# A nanobody against the nitrogenase molybdenum-iron protein beta subunit

The binder covers a small β-sheet, the neighbouring loops and one side of a helix on its target, the nitrogenase molybdenum-iron protein subunit beta from Lacrimispora. The surface mixes acidic side chains with aromatic ones and includes an exposed strand edge. All structures and outcomes here come from a prediction model rather than from measurement, so real binding may differ.

Target sequence, possibly one domain of the protein: MKNQKRKRVGARRKKEYSRREGLHRLLDLVLDINGINRRDHEITGNLPTAFFDFSGHTAAAHMRVYTSGWGSGQDHEWCCDVWEDGDINEAIKQLEKLKFDLRSGANEPT

Starting nanobody: QVQLVESGGGLVQPGGSLRLSCAASGSTFSTNSVGWYRQAPGKQRELVAHINSGGFRYYADSVKGRFTISRDNAKNTVYLQMNSLKPEDTAVYYCNEAKSTIIYGGKVTGATYNSWGQGTQVTVSS

A model of the two together, with the target as the first chain:
Amino acid sequence: MKNQKRKRVGARRKKEYSRREGLHRLLDLVLDINGINRRDHEITGNLPTAFFDFSGHTAAAHMRVYTSGWGSGQDHEWCCDVWEDGDINEAIKQLEKLKFDLRSGANEPT
Amino acid sequence: QVQLVESGGGLVQPGGSLRLSCAASGSTFSTNSVGWYRQAPGKQRELVAHINSGGFRYYADSVKGRFTISRDNAKNTVYLQMNSLKPEDTAVYYCNEAKSTIIYGGKVTGATYNSWGQGTQVTVSS
């Protein structure tokens, strides 16, 4: 069976991702948070803004989320680096929670 | 496998400056992501500054504007320039190259650390 490639306790855990699957999931989450339209504080106000970067040299994923919108003088409140054997599943779990928290119903895109 | 070694600590008066260095001991040093942490007596180790391989930097609110993290890839070294030092900056300072680091609200909320070194003592006192 496809899920038995690794000998791990709890082989039925459906939320564990391979590295490649995890990178795709992280990008999906970034796009969910940011949307696909331009973000700028003077244009889009406080809408959450997210960045995803993959460094080809290190194979590291870097993410930053400006939870109160991107603009001059705004700082990101959430950031993540995941390199090689880093815990990509924890990064996904936390970014999923952040996405949920940012979508308080009034801000959720439709 | 290498371990990072901290240096540059010392005794300094309030308002003074120090520069800490984080260098690999041994042969190969990866510069993917490096964080500076500090631990005062009786307190938990806390993140001070972080730099990734893409050059993005994070600073704890307590040190923003006073501390600067930088990297010299040719020397395989990460620095922490500490200016306008205050007594509350007194601590043992550690660097670590984490395989993953998640920071939210000025706190590390997830990390896969390598082994910790002995650190370097910074004391800010009159």

Residues are numbered sequentially along each chain, not by an antibody scheme. CDR3 runs along the target's strand, its residues 99, 101, 103 and 105 making backbone hydrogen bonds to target W83, D81, C79 and E77 respectively. CDR2 lies over target H62, R64 and D81, and CDR1 meets target W83. Each mutant edits the reference, the best design so far, and is compared with it.

## The rim and the sheet face

The first mutant combines S30M in CDR1 with G110Q and T112K in CDR3, and is predicted to impair binding severely. The original residues only graze the target, at W83, Q94 and the G86–D87 loop respectively. The model cannot place the mutant reliably, and such light contacts do not explain why.

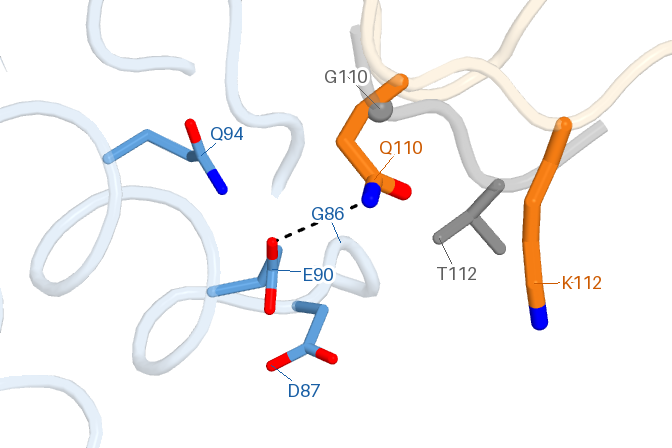
G110Q and T112K near target G86, D87, E90 and Q94, with old side chains gray, new ones orange and target residues blue. These views use one predicted model apiece and draw its polar contacts as dashes; only those that persist from model to model count as bonds in the text.

With N52G in CDR2 and Y104I in CDR3, the nanobody is far less likely to bind, by the model. In the reference, N52 hydrogen-bonds to target H62 and D81, while Y104 lies against target E77 and W78. No dependable pose emerges. Losing either the polar amide or the broad ring could be responsible.

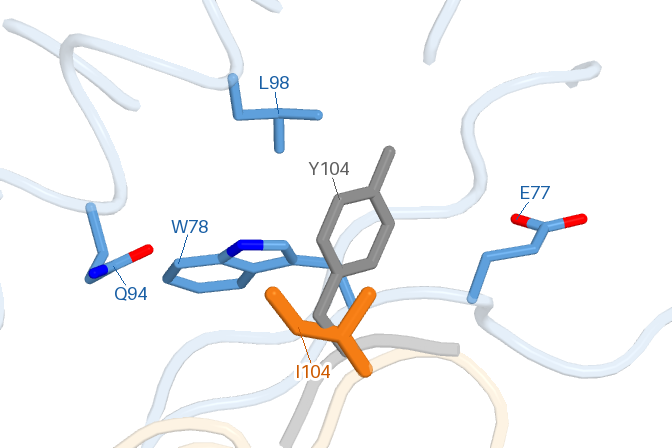
Y104I beside target E77, W78, Q94 and L98.

S33F in CDR1, together with S100T and T101I in CDR3, is predicted to improve binding. Where serine hardly reached target D81, F33 spreads across A60, H62, D81, V82 and W83. T100 keeps the hydrogen bond to the backbone of target D87 and packs against that residue instead of V82 and G86. I101 retains the backbone bond to target D81 and adds side-chain contact, while binder I102 loses touch with target E90 and A91. Covering the sheet with a ring is a plausible source of the gain, though no edit is isolated. All three are carried forward in the new reference.

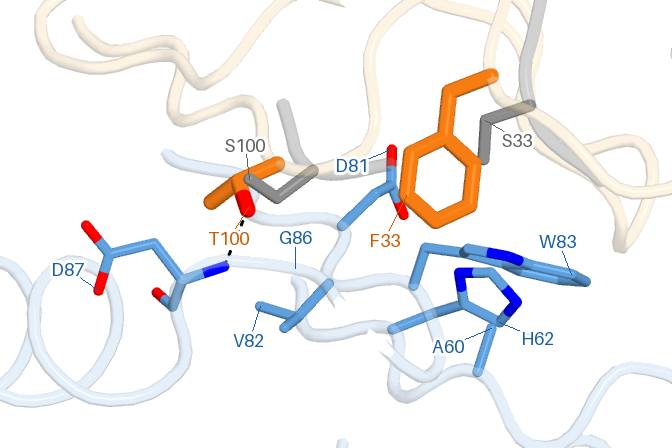
S33F and S100T among target A60, H62, D81, V82, W83, G86 and D87.

## Along the strand, from W78 to W83

R57I in CDR2, the reversion I101T and Y104I are together predicted to impair binding sharply. In the reference, R57 only brushes target H76, I101 sits on D81, and Y104 now reaches L98 as well as E77 and W78. The mutant's placement is uncertain. Since threonine at 101 allows a defined complex in the starting design, suspicion falls more on the other edits.

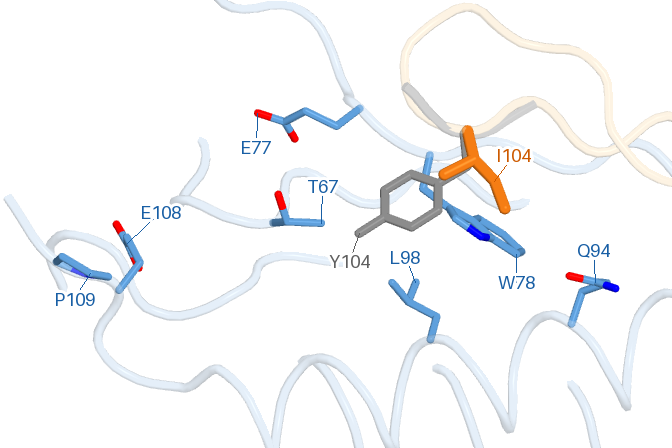
Y104I with target T67, E77, W78, Q94 and L98.

Pairing F33S with Y104I makes binding much less likely, by the model. S33 hydrogen-bonds and packs with target D81 but gives up the rest of the phenylalanine's patch. I104 keeps target W78 and loses E77 and L98, and contacts from binder K99, T100 and T109 thin out. A short, branched side chain seems unable to span the strand and helix as tyrosine does.

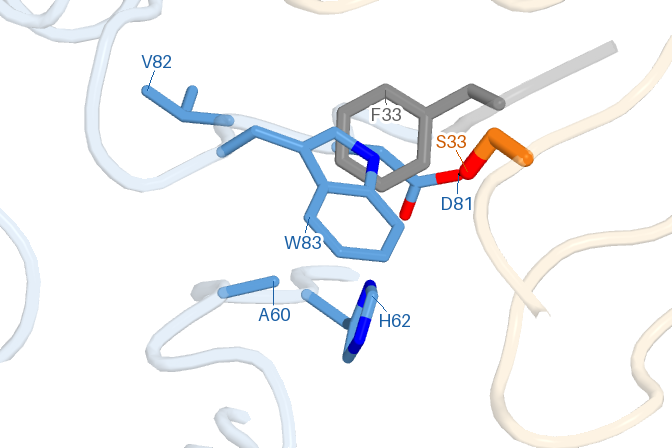
F33S over target A60, H62, D81, V82 and W83.

When F33S comes with K99E in CDR3, the edits are predicted to impair binding. S33 hydrogen-bonds to target D81 and W83 but leaves A60, H62 and V82. E99 preserves the backbone bond to target W83, yet replaces lysine's salt bridge to D85 with a probably repulsive pairing of acids. The setback is smaller than the previous one, suggesting that, alongside S33, Y104I costs more than this charge reversal.

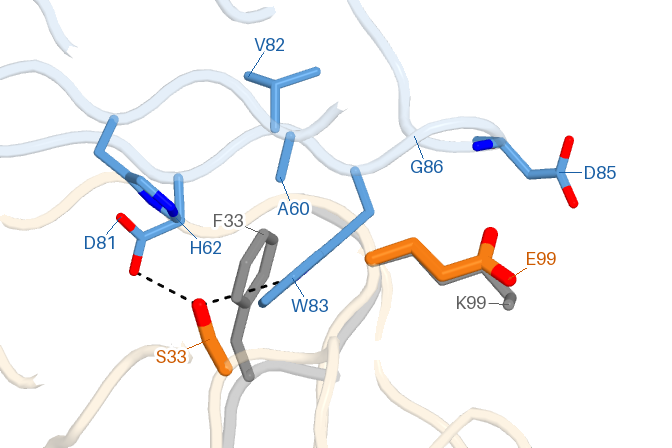
K99E and F33S near target H62, D81, W83 and D85.

## Around H62 and D81

The CDR2 edits H50K, N52Y and S53Y leave the nanobody far less likely to bind, by the model. The reference has hydrogen bonds from H50 to target D81, from S53 to H62, and from N52 to both. The mutant has no trustworthy pose. Longer, bulkier side chains may not fit this compact polar network, even when one offers a positive charge to D81.

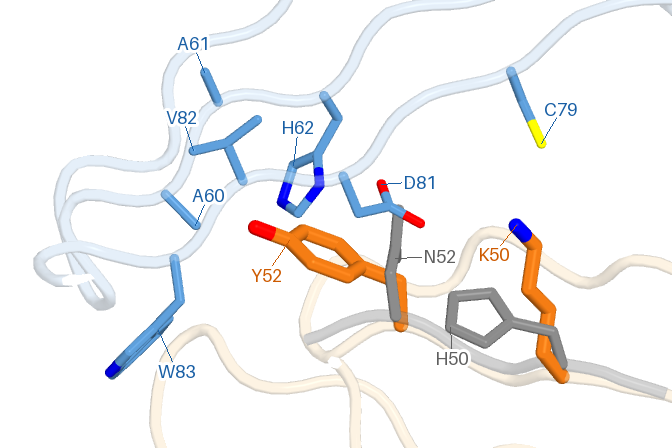
N52Y and H50K near target H62, C79 and D81, with the mutant laid onto the reference's pose.

A mutant carrying F33H, I103Y and G105H is predicted to impair binding. Both CDR3 positions keep their backbone bonds, to target C79 and E77, and H105 adds packing on E77. Binder I102 also regains target E90 and A91. However, H33 touches only target D81 and W83, and binder S53 loses its bond to H62. The smaller, more polar ring may cover the sheet less well.

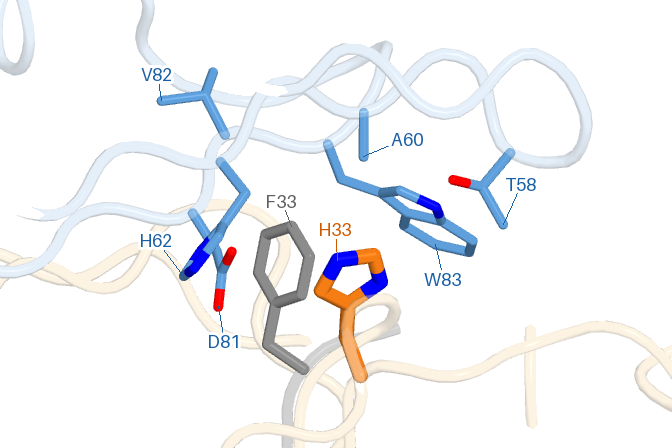
F33H among target T58, A60, H62, D81, V82 and W83.

## CDR3 between the strand and the helix

For I101E with T109R, the model finds binding much less likely. E101 holds the backbone bond to target D81 but no longer packs there, and it brings an acid near that aspartate. T109 hydrogen-bonds to target Q94 through both backbone and side chain, whereas R109 only skims E90 and Q94. Charge repulsion and the lost link to the helix could both contribute.

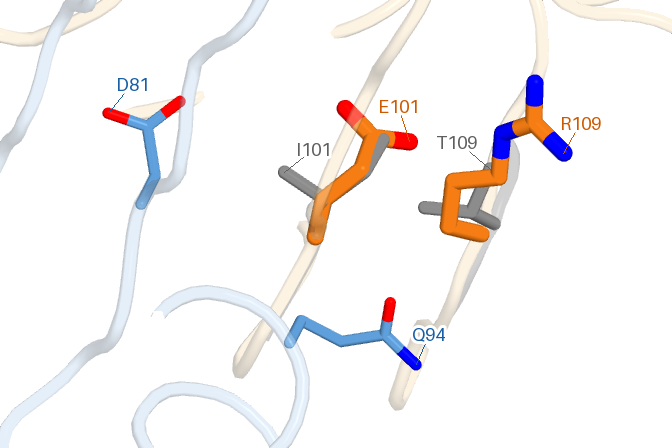
I101E and T109R with target D81 and Q94.

Y104E, G105F and G110L are together predicted to impair binding greatly. E104 packs against and hydrogen-bonds to target W78 but loses E77 and L98. F105 keeps its backbone bond and rests on target E77, and L110 reaches E90. Meanwhile, binder T109 loses its bonds to target Q94, and T100 its packing on D87. The added hydrophobic contacts apparently cannot make up for these losses.

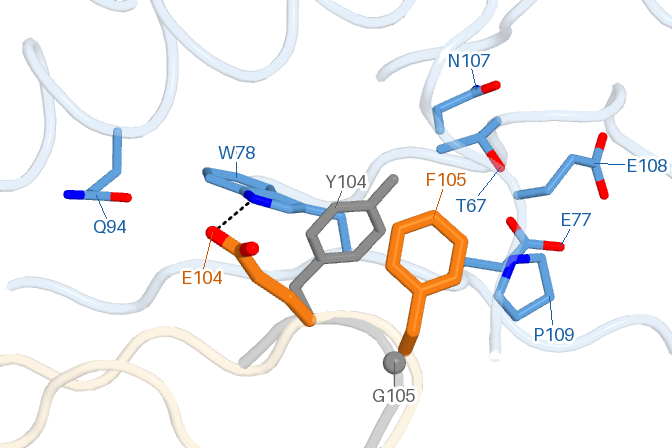
Y104E and G105F near target E77, W78 and Q94.

## The CDR loops across the sheet

With N52T and T100Q, the nanobody is less likely to bind, by the model. Q100 retains the bond to the target D87 backbone and adds contact with V82. T52 still touches target D81 but hydrogen-bonds to neither it nor H62, and binder S53 also lets go of H62. The likelier cost is in CDR2, where threonine may be too short to stand in for asparagine.

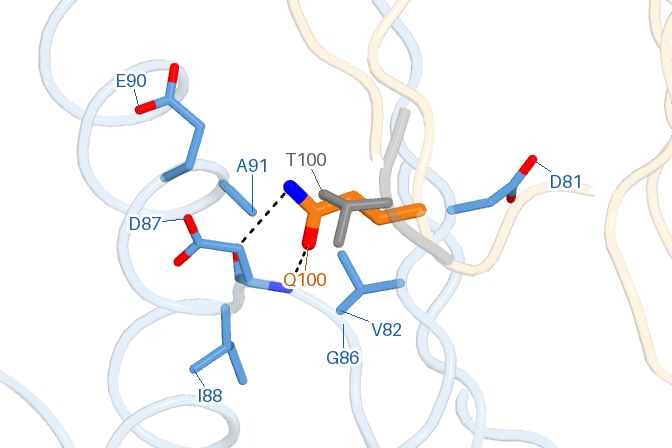
T100Q beside target V82, G86, D87 and E90.

The combination of F33Y and I102N is predicted to impair binding heavily. Although it adds only a hydroxyl, Y33 loses target A60, H62 and V82, and the bond from binder S53 to H62 disappears. N102 keeps isoleucine's neighbours, target W78, C80 and Q94, and gains a hydrogen bond to Q94. Burying an amide in this largely nonpolar site may cost more than that bond returns.

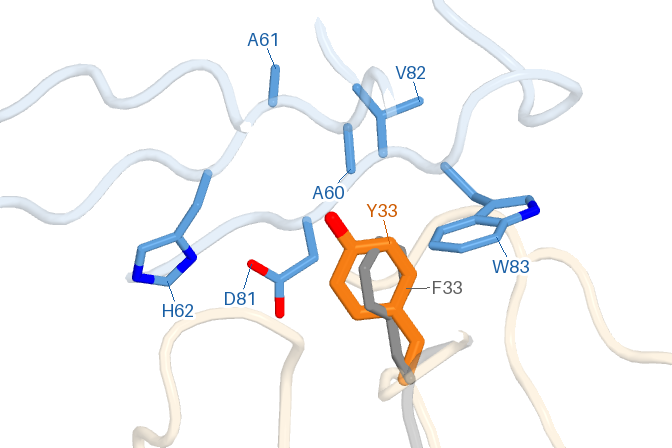
F33Y over target A60, H62, D81, V82 and W83.

F33V with I102T makes binding less likely, by the model. V33 reaches only target D81 and W83, so hydrophobicity alone does not reproduce phenylalanine's coverage, and binder S53 again loses H62. T102 stays against target W78, C80 and Q94. Its isoleucine-like branching might explain why this mutant suffers less than the previous one, but position 33 differs too.

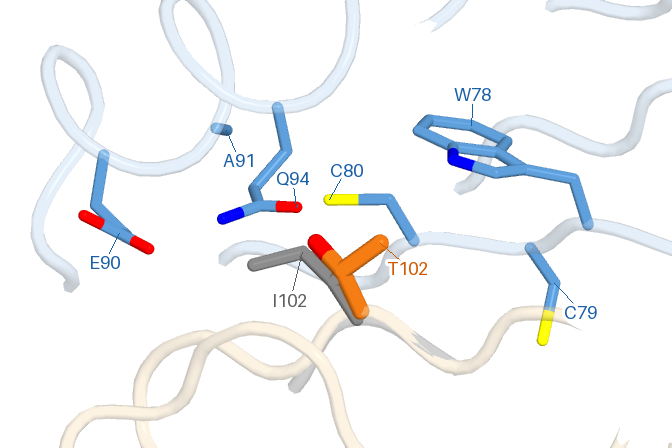
I102T among target W78, C80, E90, A91 and Q94.

## The strand edge and the far side of the sheet

I101P and G105Q are predicted to impair binding drastically. Both positions pair with the target's backbone in the reference, at D81 and E77, and the model settles on no reliable pose for the mutant. Proline is the stronger suspect because it lacks a backbone NH and fits poorly in a paired strand, whereas position 105 keeps its bond even as histidine or phenylalanine.

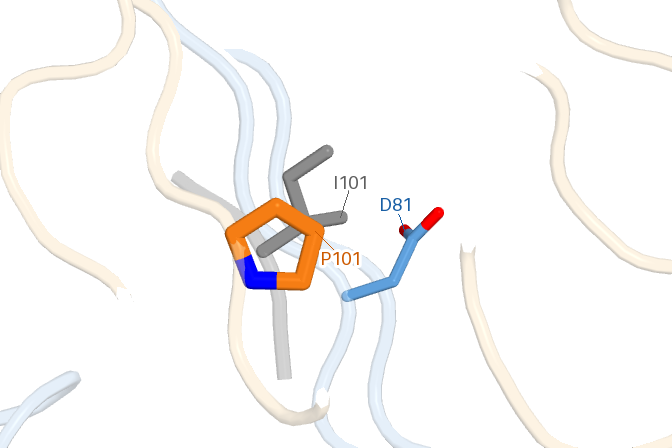
I101P next to target D81.

With T31S in CDR1 and G54R in CDR2, the nanobody is more likely to bind, by the model. S31 keeps threonine's contact with target T58 and adds W83. Where glycine scarcely met target H62, R54 lies against it and forms a salt bridge with target D53. A long, positive side chain plausibly suits this acidic spot, though the edits' shares cannot be separated. Both are carried forward in the new reference.

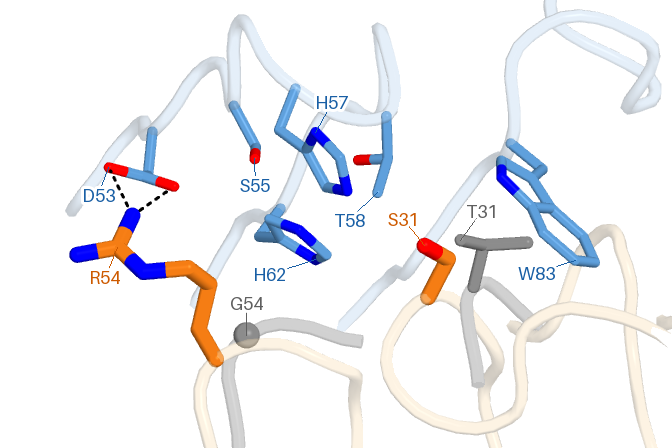
T31S and G54R near target D53, T58, H62 and W83.

F56E in CDR2 plus A98I in CDR3 is predicted to impair binding. F56 packs against target R64, but E56 makes only glancing contact with R64 and H62, without a salt bridge. Position 98 barely meets target W83 either way. Binder R54 now sits close to the like-charged target R64, binder F33 and N52 lose packing on H62, and H50 loses its bond to D81. The ring at 56 may help hold CDR2 in position.

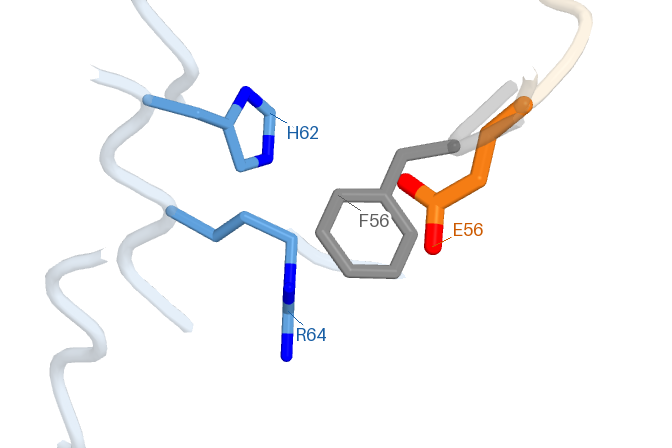
F56E beside target H62 and R64.

## What the target wants

The best design overall carries T31S, S33F, G54R, S100T and T101I. It has a confidently modelled interface and is predicted to bind better than the start.

Final nanobody: QVQLVESGGGLVQPGGSLRLSCAASGSTFSSNFVGWYRQAPGKQRELVAHINSRGFRYYADSVKGRFTISRDNAKNTVYLQMNSLKPEDTAVYYCNEAKTIIIYGGKVTGATYNSWGQGTQVTVSS

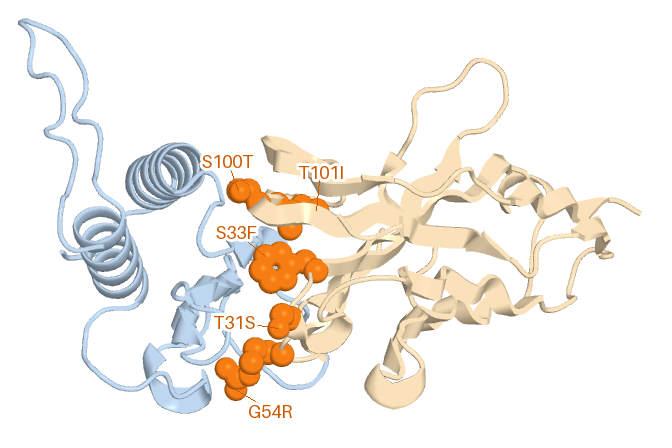
The final complex, with the target pale blue, the binder pale orange and side chains that differ from the start as orange spheres.

The predictions favor a CDR3 that pairs with the target's strand through binder positions 99, 101, 103 and 105. Along it, they favor lysine at 99 for target D85, nonpolar isoleucine at 102 for W78 and C80, and tyrosine at 104 spanning E77, W78 and L98. Threonines at 100 and 109 supply hydrogen bonds to target D87 and Q94.

On the sheet face, they favor phenylalanine at binder 33, with H50 bonding to target D81 and N52 to both D81 and H62. Beside these, arginine at 54 reaches target D53, phenylalanine at 56 covers R64, and a small serine at 31 meets T58 and W83.

They disfavor acids at binder 99 and 101, proline in the paired strand, polar residues at 102, bulk in the CDR2 hydrogen-bond network, and replacing the rings at 33, 56 or 104. Every mutant combines edits, so these preferences are inferences, best supported at 33 and 104, where different replacements repeatedly accompany poorer predicted binding.